Shaping a minibinder against prefoldin subunit 4

How does a small protein grip a surface where greasy side chains lie among charged and polar ones? Covering hydrocarbon is generally favorable, but a polar group that loses its water needs a new partner. That is the problem posed by this mostly helical site on prefoldin subunit 4 from Saprolegniaceae.

Here is the target sequence: MLAPQQEVEVDVRKEDQDRINEFGRNNSRLADLRDELKALKDKLETLDDANTEIMMGGGDNVQLFIGESFVEVSEEYAQEYLEAQTEKANAQIEKLNAEESTLEARQEALKKVLYARFGTSINLEDK

And here is the starting minibinder, 65 residues long: MEEFLRAYNQYETAEDKYLFLYQEFEGLGELVLETGDPELKKEYRELIAASEEFGRKYWEKKARQ

Folding the sequences together gives this model.
């Protein structure tokens, strides 16, 4: 009597599924994170340009884009506002750089574990 | 997206589908990170959603066995 042949064992663990999905989510976060970093660096350049214009303006009131509108303010207020915005942008950049480094290290760790699990079934090198 | 779904559906086993998803996550992910293309980011998010739904259904089915 022949037992029905079972399909060849396919051993995907739930942990492997979780790691593959984590790898995908981390790449999505890295992409968003890098877009945020670019926007913050562009903001720093704009803040630097605005500060230069205030220094050249001779002490008159200036217009700043605050929230959704331009607001006329004193030169002193504008300088304090730009400094605060610069500090906030630099702090966020530092935070995002740290998160990026953590995610990049995690991605490398995940690739090593997944390659060890599926290396003979995965073509990890392009030719 | 239609090319991805066609290829994904050609695989018969859960392991082959997961290997396909991992290879796509690595390849498309590298391209998204290199270019920052908004269209590729959208496709990548759809890929993640499909992978999570597949995993949920697969493990629900396996638990019933």
């Amino acid at each position: 009597m022949l037992a029905p042949q079972q399909e060849v064992e396919v051993d995907v663990r739930k942990e492997d599924q979780d790691r593959i999905n984590e790898f995908g989510r981390n790449n999505s976060r890295l992409a968003d994170l890098r877009d945020e970093l670019k926007a913050l660096k562009d903001k720093l350049e704009t803040l630097d340009d605005a500060n230069t214009e205030i220094m050249m303006g001779g002490g008159d009131n200036v217009q700043l884009f605050i929230g959704e509108s331009f607001v006329e303010v004193s030169e002193e207020y504008a300088q304090e506002y730009l400094e605060a915005q610069t500090e906030k942008a630099n702090a966020q950049i530092e935070k995002l750089n740290a998160e990026e480094s953590t995610l990049e290290a995690r991605q490398e760790a995940l690739k090593k574990v997944l390659y060890a699990r599926f290396g003979t079934s995965i073509n990890l090198e392009d030719k | 997206m239609e090319e991805f779904l066609r290829a994904y559906n050609q695989y018969e086993t859960a392991e082959d589908k997961y290997l396909f998803l991992y290879q796509e996550f690595e390849g498309l992910g590298e391209l998204v990170l290199e270019t920052g293309d908004p269209e590729l980011k959208k496709e990548y998010r759809e890929l993640i959603a499909a992978s999570e739904e597949f995993g949920r259904k697969y493990w629900e089915k396996k638990a019933r066995q």

All structures and outcomes here are computed rather than measured, with each effect judged by comparing the scores of predicted interfaces. We compare each design with the best so far, the incumbent, and every substitution is in the binder.

We begin with Q23->I and E26->Q, in binder helix 2, and the design is about level with the start by the score. Q23 only grazes target S121, whereas isoleucine rests against target I122. Meanwhile E26 gives up its salt bridge to target K111, and the neutral glutamine makes only faint contact. A gain may offset a loss, or neither may matter much. The start remains the incumbent.

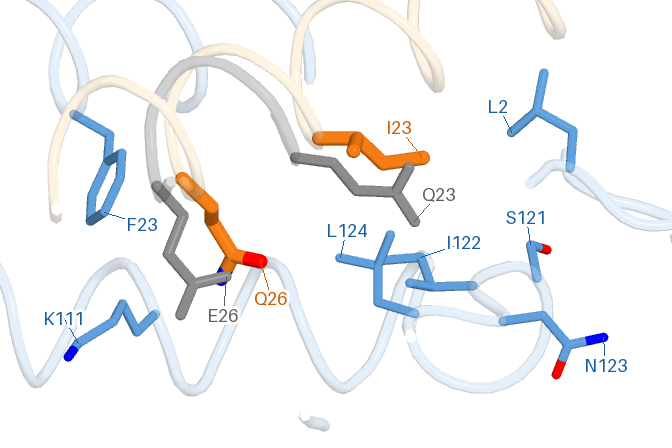
Q23->I and E26->Q near target F23, K111, S121 and I122, with old side chains gray, new ones orange and target residues blue. Only one of the repeated predictions is pictured each time, with dashes for its possible hydrogen bonds; a bond that most other predictions lack is treated as absent in the text.

Now take Y22->F in helix 2 with R45->Q in helix 3. This design is superior by the score. Without its hydroxyl, the ring at 22 keeps target I20, F23 and L114, leaves I122, and adds K111 and Y115. Position 45 exchanges a salt bridge with target D32 for a hydrogen bond to target S28. Phenylalanine plausibly suits its largely nonpolar surroundings, but we cannot divide the credit. Both substitutions go forward.

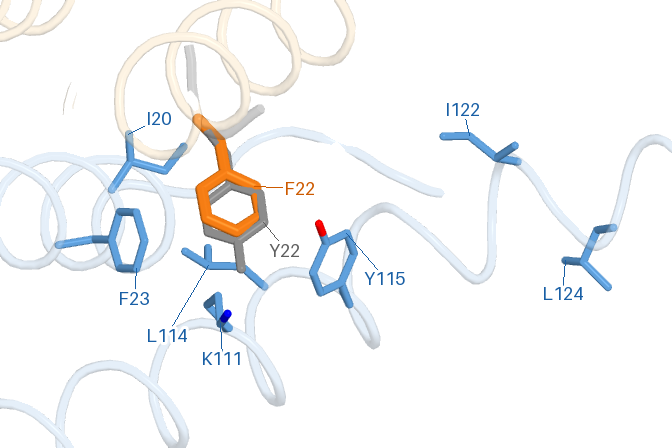
Y22->F among target I20, F23, K111, L114, Y115 and I122.

With Y18->L, in helix 2, the score rates the design superior. Tyrosine lies against target V12, Q17 and I20, and leucine keeps the two hydrophobic partners. Target Q17 also switches its hydrogen bond from binder W59 to binder S51. A smaller aliphatic side chain may fit better here and let its neighbors resettle. L18 joins the incumbent.

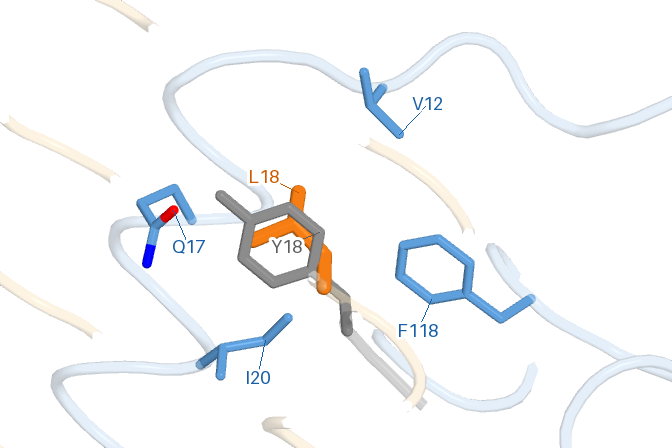
Y18->L beside target V12, Q17, I20 and F118.

Pairing Q23->K with E26->F gives a design that is inferior by the score. Lysine loses the light contacts of Q23. In this incumbent, E26 lies against target F23 and K111 and hydrogen bonds to target Y115; phenylalanine keeps the packing but cannot make that bond. Binder F22 also loses target K111, and binder Y44 loses its bond to the backbone of target G24. The missing polar contacts may explain the decline, though neither substitution is isolated. We keep neither.

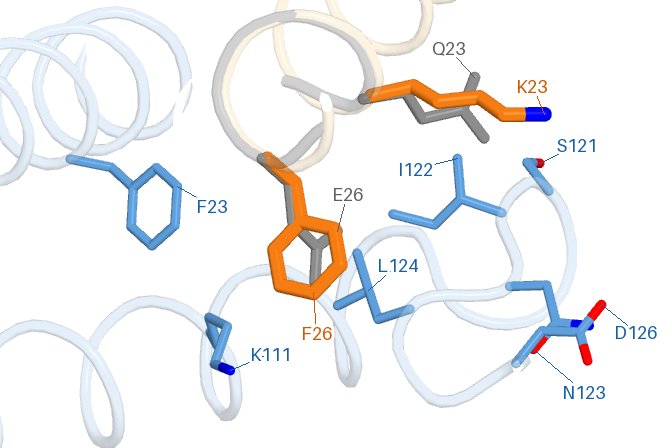
Q23->K and E26->F with target F23, K111, S121, I122 and N123.

Next comes V32->S, in helix 2, which is far inferior by the score. Valine only brushes target A31, and serine finds no lasting partner. Elsewhere, binder E15 loses its packing against target V10, and binder Y44 its hydrogen bond to target N27. So light a local contact hardly explains so large a drop; perhaps valine supports the binder's own helix packing. V32 stays.

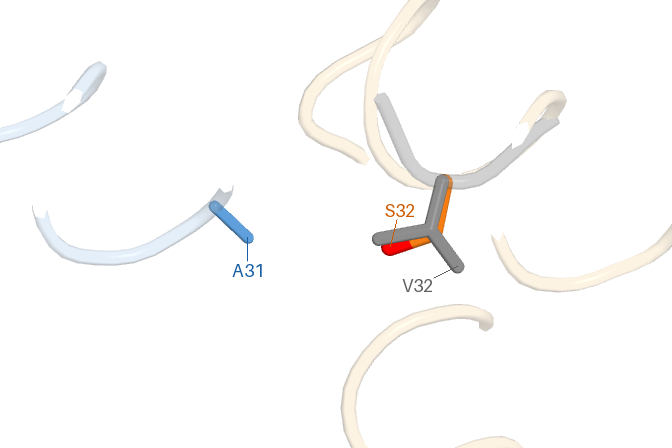
V32->S next to target A31.

Combine L19->I in helix 2 with Y44->K in helix 3, and the score marks the design far inferior. In the incumbent, L19 touches target S121 and I122. Y44 lies across target G24, N27 and S28, hydrogen bonding to N27 and the G24 backbone. The variant cannot be placed reliably on the target, so we have no new contacts to read. Glycine leaves room for a flat ring that flexible lysine would probably replace poorly, but the branching of isoleucine could also matter. The incumbent stands.

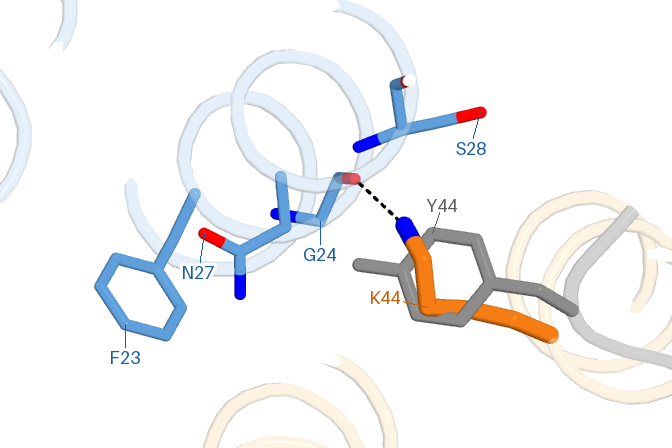
Y44->K with target F23, G24, N27 and S28.

The design carrying E12->L, in a loop, and E15->A, in helix 2, comes out superior by the score. Position 12 has no persistent target contact before or after. E15 lies against target V10, V12 and F118 and bonds to the V10 backbone, while alanine touches target V8 and F118. So a design can lose a hydrogen bond and still improve. Removing a charge from nonpolar surroundings may help, as may alanine's preference for helices, but the loop change could contribute too. We carry both forward.

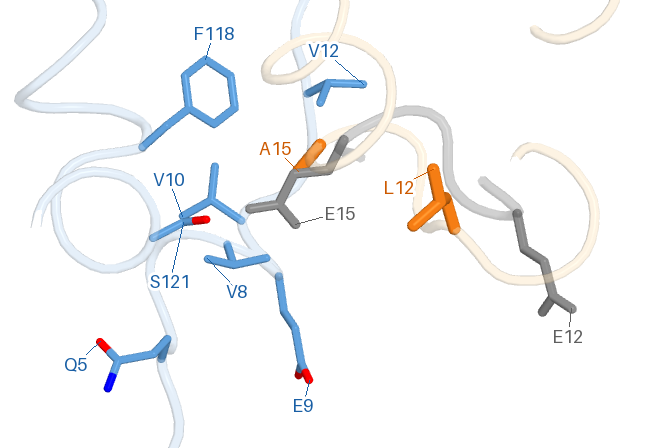
E12->L and E15->A near target V8, V10, V12 and F118.

D16->F, in helix 2, proves far inferior by the score. Aspartate has no consistent target partner, and with phenylalanine the predicted arrangement becomes uncertain, so the contacts do not explain the result. A position without contacts is not necessarily free to change. We retain D16.

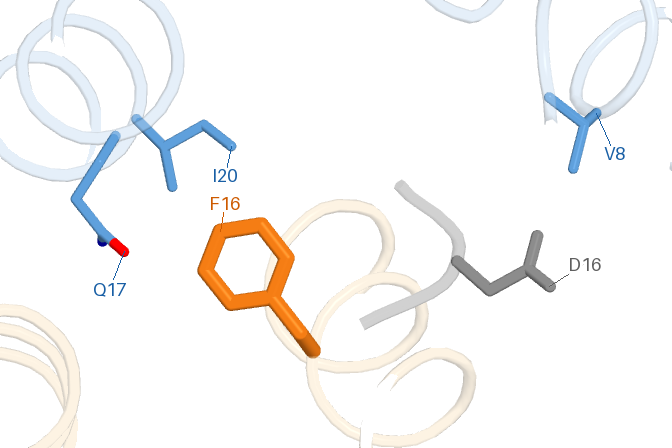
D16->F, with the variant laid onto the incumbent's pose, near target V8, Q17 and I20.

Nearby in helix 2, A14->Y yields a design superior by the score. Alanine scarcely reaches target V12, whereas tyrosine lies against it and hydrogen bonds to target Q17. The likely advantage is that one side chain serves both kinds of neighbor, offering a nonpolar ring and a polar hydroxyl. This becomes the incumbent.

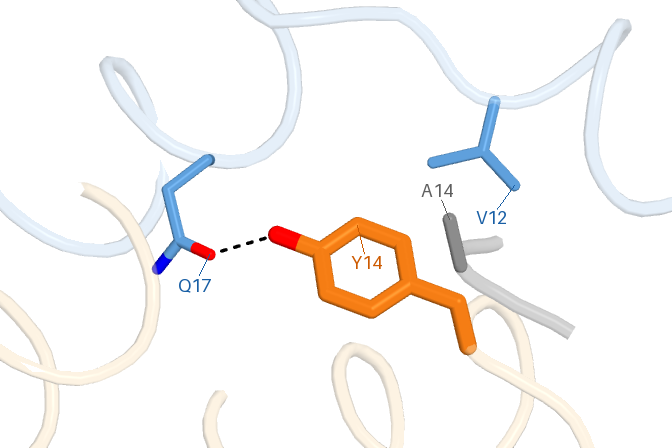
A14->Y beside target V12 and Q17.

Farther along that helix, L33->F leaves the score essentially unchanged. Leucine covers target L30 and A31, and phenylalanine covers target L30 and R34. Target Q17 also loses its packing with binder L18 and its bond to binder S51. The ring seems to shift contacts without a net benefit, so L33 remains.

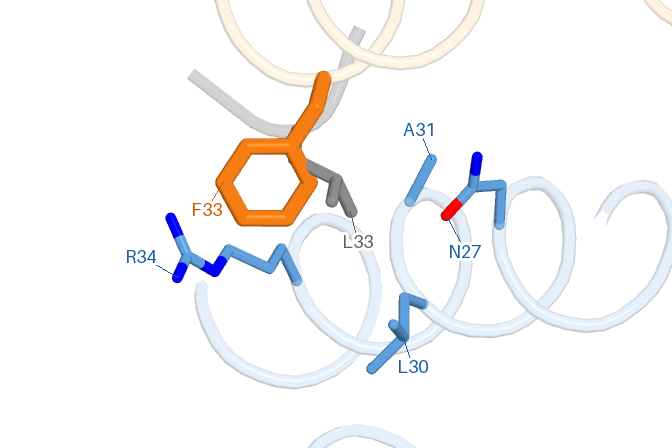
L33->F among target N27, L30, A31 and R34.

Now consider F25->K in helix 2 with Y44->V. By the score, this design is far inferior. F25 covers target I20, F23 and G24, adjoining the patch under binder Y44, and the variant has no dependable placement. Lysine brings charge to a nonpolar surface, while valine has neither tyrosine's reach nor its hydroxyl. Either could be responsible, and both are dropped.

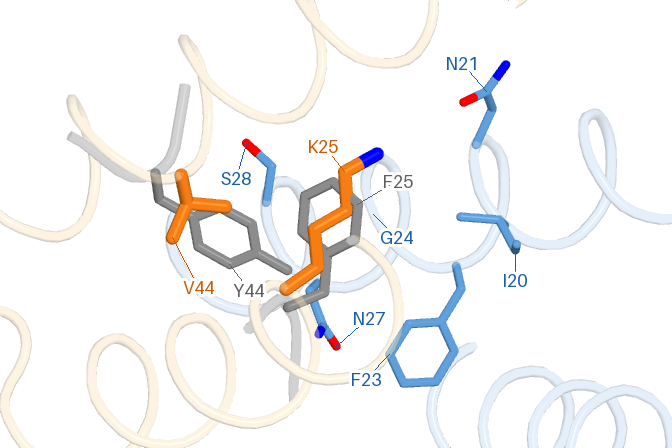
F25->K and Y44->V with target I20, F23, G24, N27 and S28.

L18->E together with F22->W is far inferior by the score. In this incumbent, L18 nestles against target Q17, I20 and F118. Glutamate touches target V12 and bonds to Q17 but abandons I20 and F118, and binder S51 loses its own bond to Q17. Tryptophan keeps the same partners as F22. Gains elsewhere, including a salt bridge from binder E30 to target K111, do not compensate. Charge at 18 is the natural suspect, although the larger ring is not cleared. The incumbent holds.

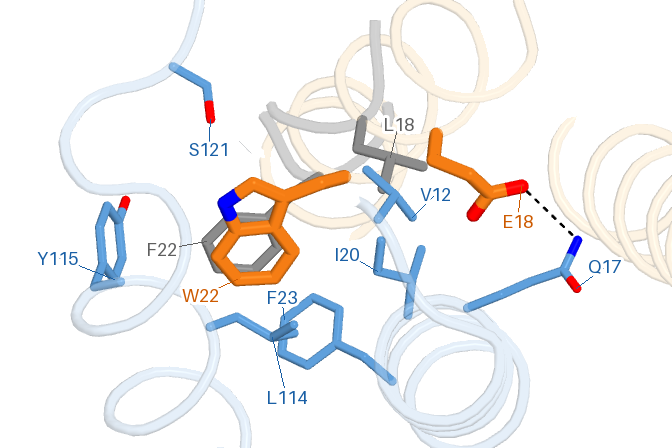
L18->E and F22->W near target V12, Q17, I20, F23, L114 and Y115.

When L18->F accompanies Y44->T, the score places the design far below the incumbent. The prediction offers no trustworthy arrangement to inspect. Phenylalanine may crowd the space leucine occupies, and threonine is probably too short to reproduce tyrosine's contacts with target G24, N27 and S28. Neither is kept. Notice that these replacements of Y44 all fare badly, yet each comes with a second substitution.

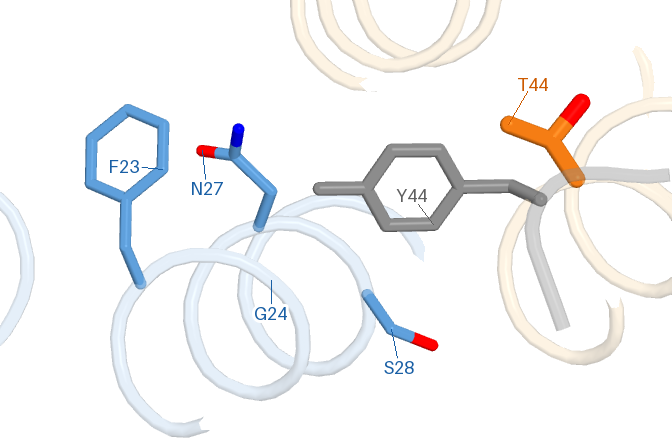
Y44->T, with the variant superimposed on the incumbent's pose, beside target F23, G24, N27 and S28.

With L19->F in helix 2 and K41->R in helix 3, the design roughly ties by the score. Position 19 keeps target F118 and trades I122 for Y115 and G119. Arginine preserves lysine's salt bridges to target D32 and D35 and adds contact with A31. Each substitution conserves its chemical class, which may be why the pair is tolerated. The extra contacts bring no clear advantage, and the incumbent is unchanged.

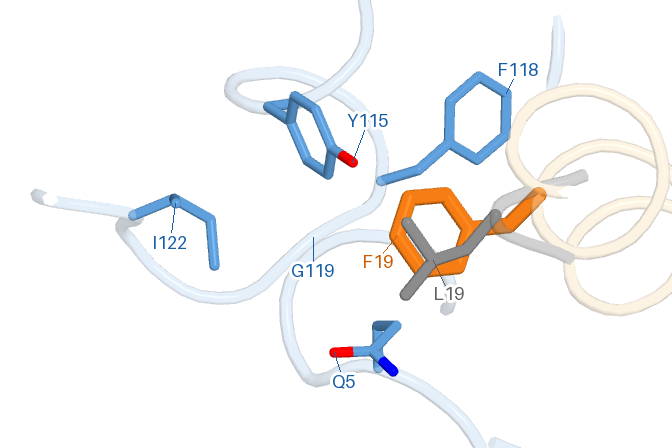
L19->F among target Y115, F118, G119 and I122.

In helix 3, E52->V and F54->L make a design far inferior by the score. E52 lies against target N21 and forms a salt bridge with target R25, while F54 only skims target Q17. Where the variant sits is unresolved. Valine cannot supply the charge pair, and losing the ring might disturb the binder's own packing; we cannot tell which matters. Both are set aside.

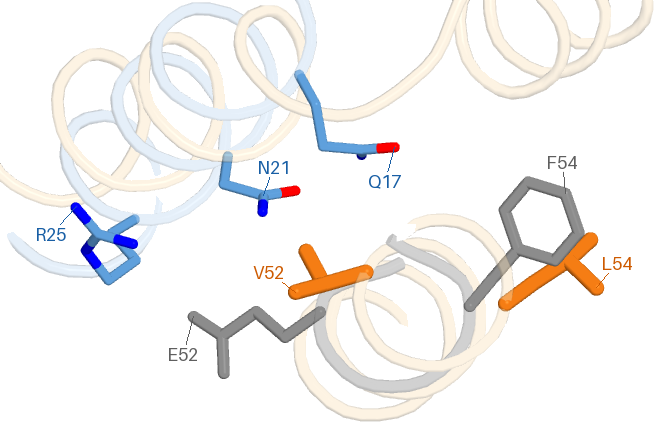
E52->V and F54->L, overlaid on the incumbent's pose, with target Q17, N21 and R25.

On its own, L18->R is far inferior by the score. Arginine hydrogen bonds to target Q17 but loses leucine's packing against target Q17, I20 and F118. As with glutamate, a polar bond appears to be poor compensation for a hydrophobic fit, and here the substitution is isolated. We keep leucine.

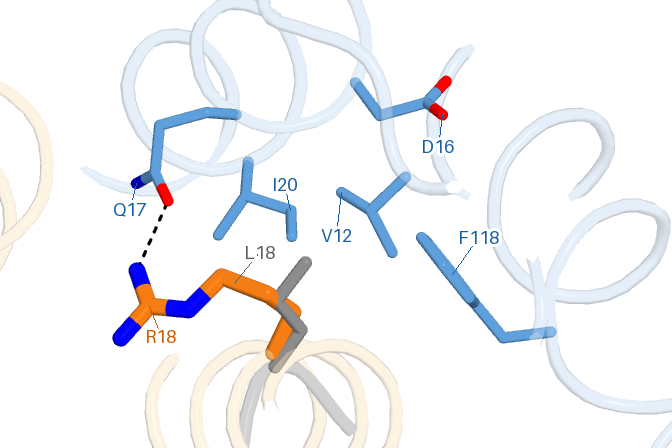
L18->R beside target V12, D16, Q17, I20 and F118.

For S51->Q, in helix 3, the score is inferior. Serine hydrogen bonds to both Q17 and N21 of the target, and glutamine keeps only N21. Target Q17 bonds to binder W59 instead and loses contact with binder L18. The longer side chain seems to upset a closely spaced network, so S51 stays.

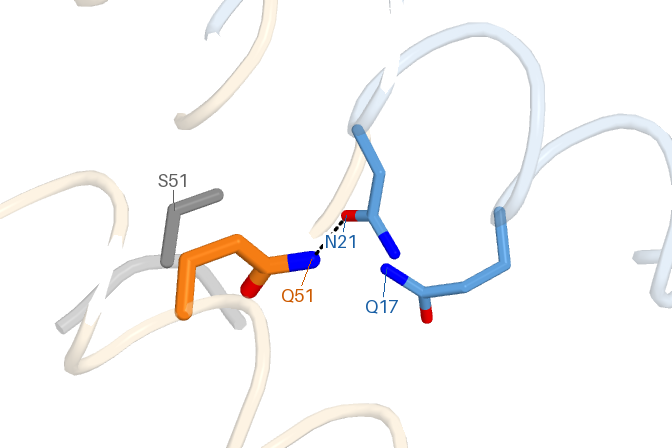
S51->Q with target Q17 and N21.

The best design overall therefore carries E12->L, A14->Y, E15->A, Y18->L, Y22->F and R45->Q. It is far superior to the start by the score, and its interface is predicted with confidence.

Here is its sequence: MEEFLRAYNQYLTYADKLLFLFQEFEGLGELVLETGDPELKKEYQELIAASEEFGRKYWEKKARQ

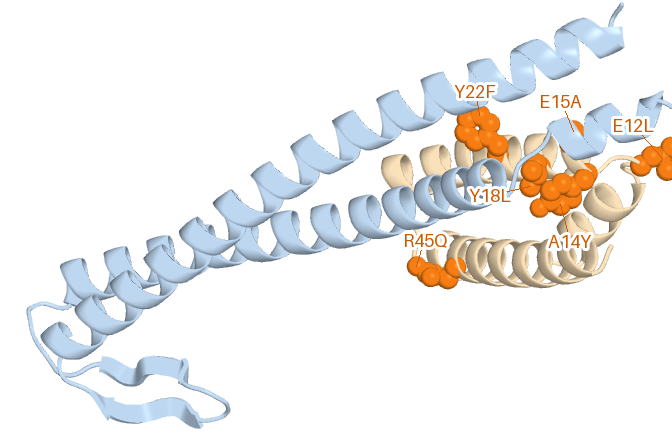
The whole final complex, with the target pale blue, the binder pale orange and side chains that differ from the start as orange spheres.

So what does this target want? The predictions favor a hydrophobic face on binder helix 2, where L18, L19, F22 and F25 cover target I20, F23, L114, Y115, F118 and I122. Leucine is the best of the residues tried at 18, and tyrosine at 14 adds both packing and a hydrogen bond. Positions 19 and 33 appear to accept leucine or phenylalanine. Binder L12, A15, F22 and Q45 are supported only as members of pairs.

Around that face, the predictions favor polar groups of suitable length and charge: a short serine at 51 for target Q17 and N21 and, on evidence from paired substitutions, tyrosine at 44 over target G24 and N27. The modelled salt bridges join a positive residue at 41 to target D32 and D35, and glutamates at 26 and 52 to target K111 and R25 respectively. For predicted binding, avoid charge at 18 and probably at 25, glutamine at 51, and the loss of the tyrosine at 44. Take care, too, with binder D16 and V32, which hardly meet the target and yet are costly to replace with the residues tried here.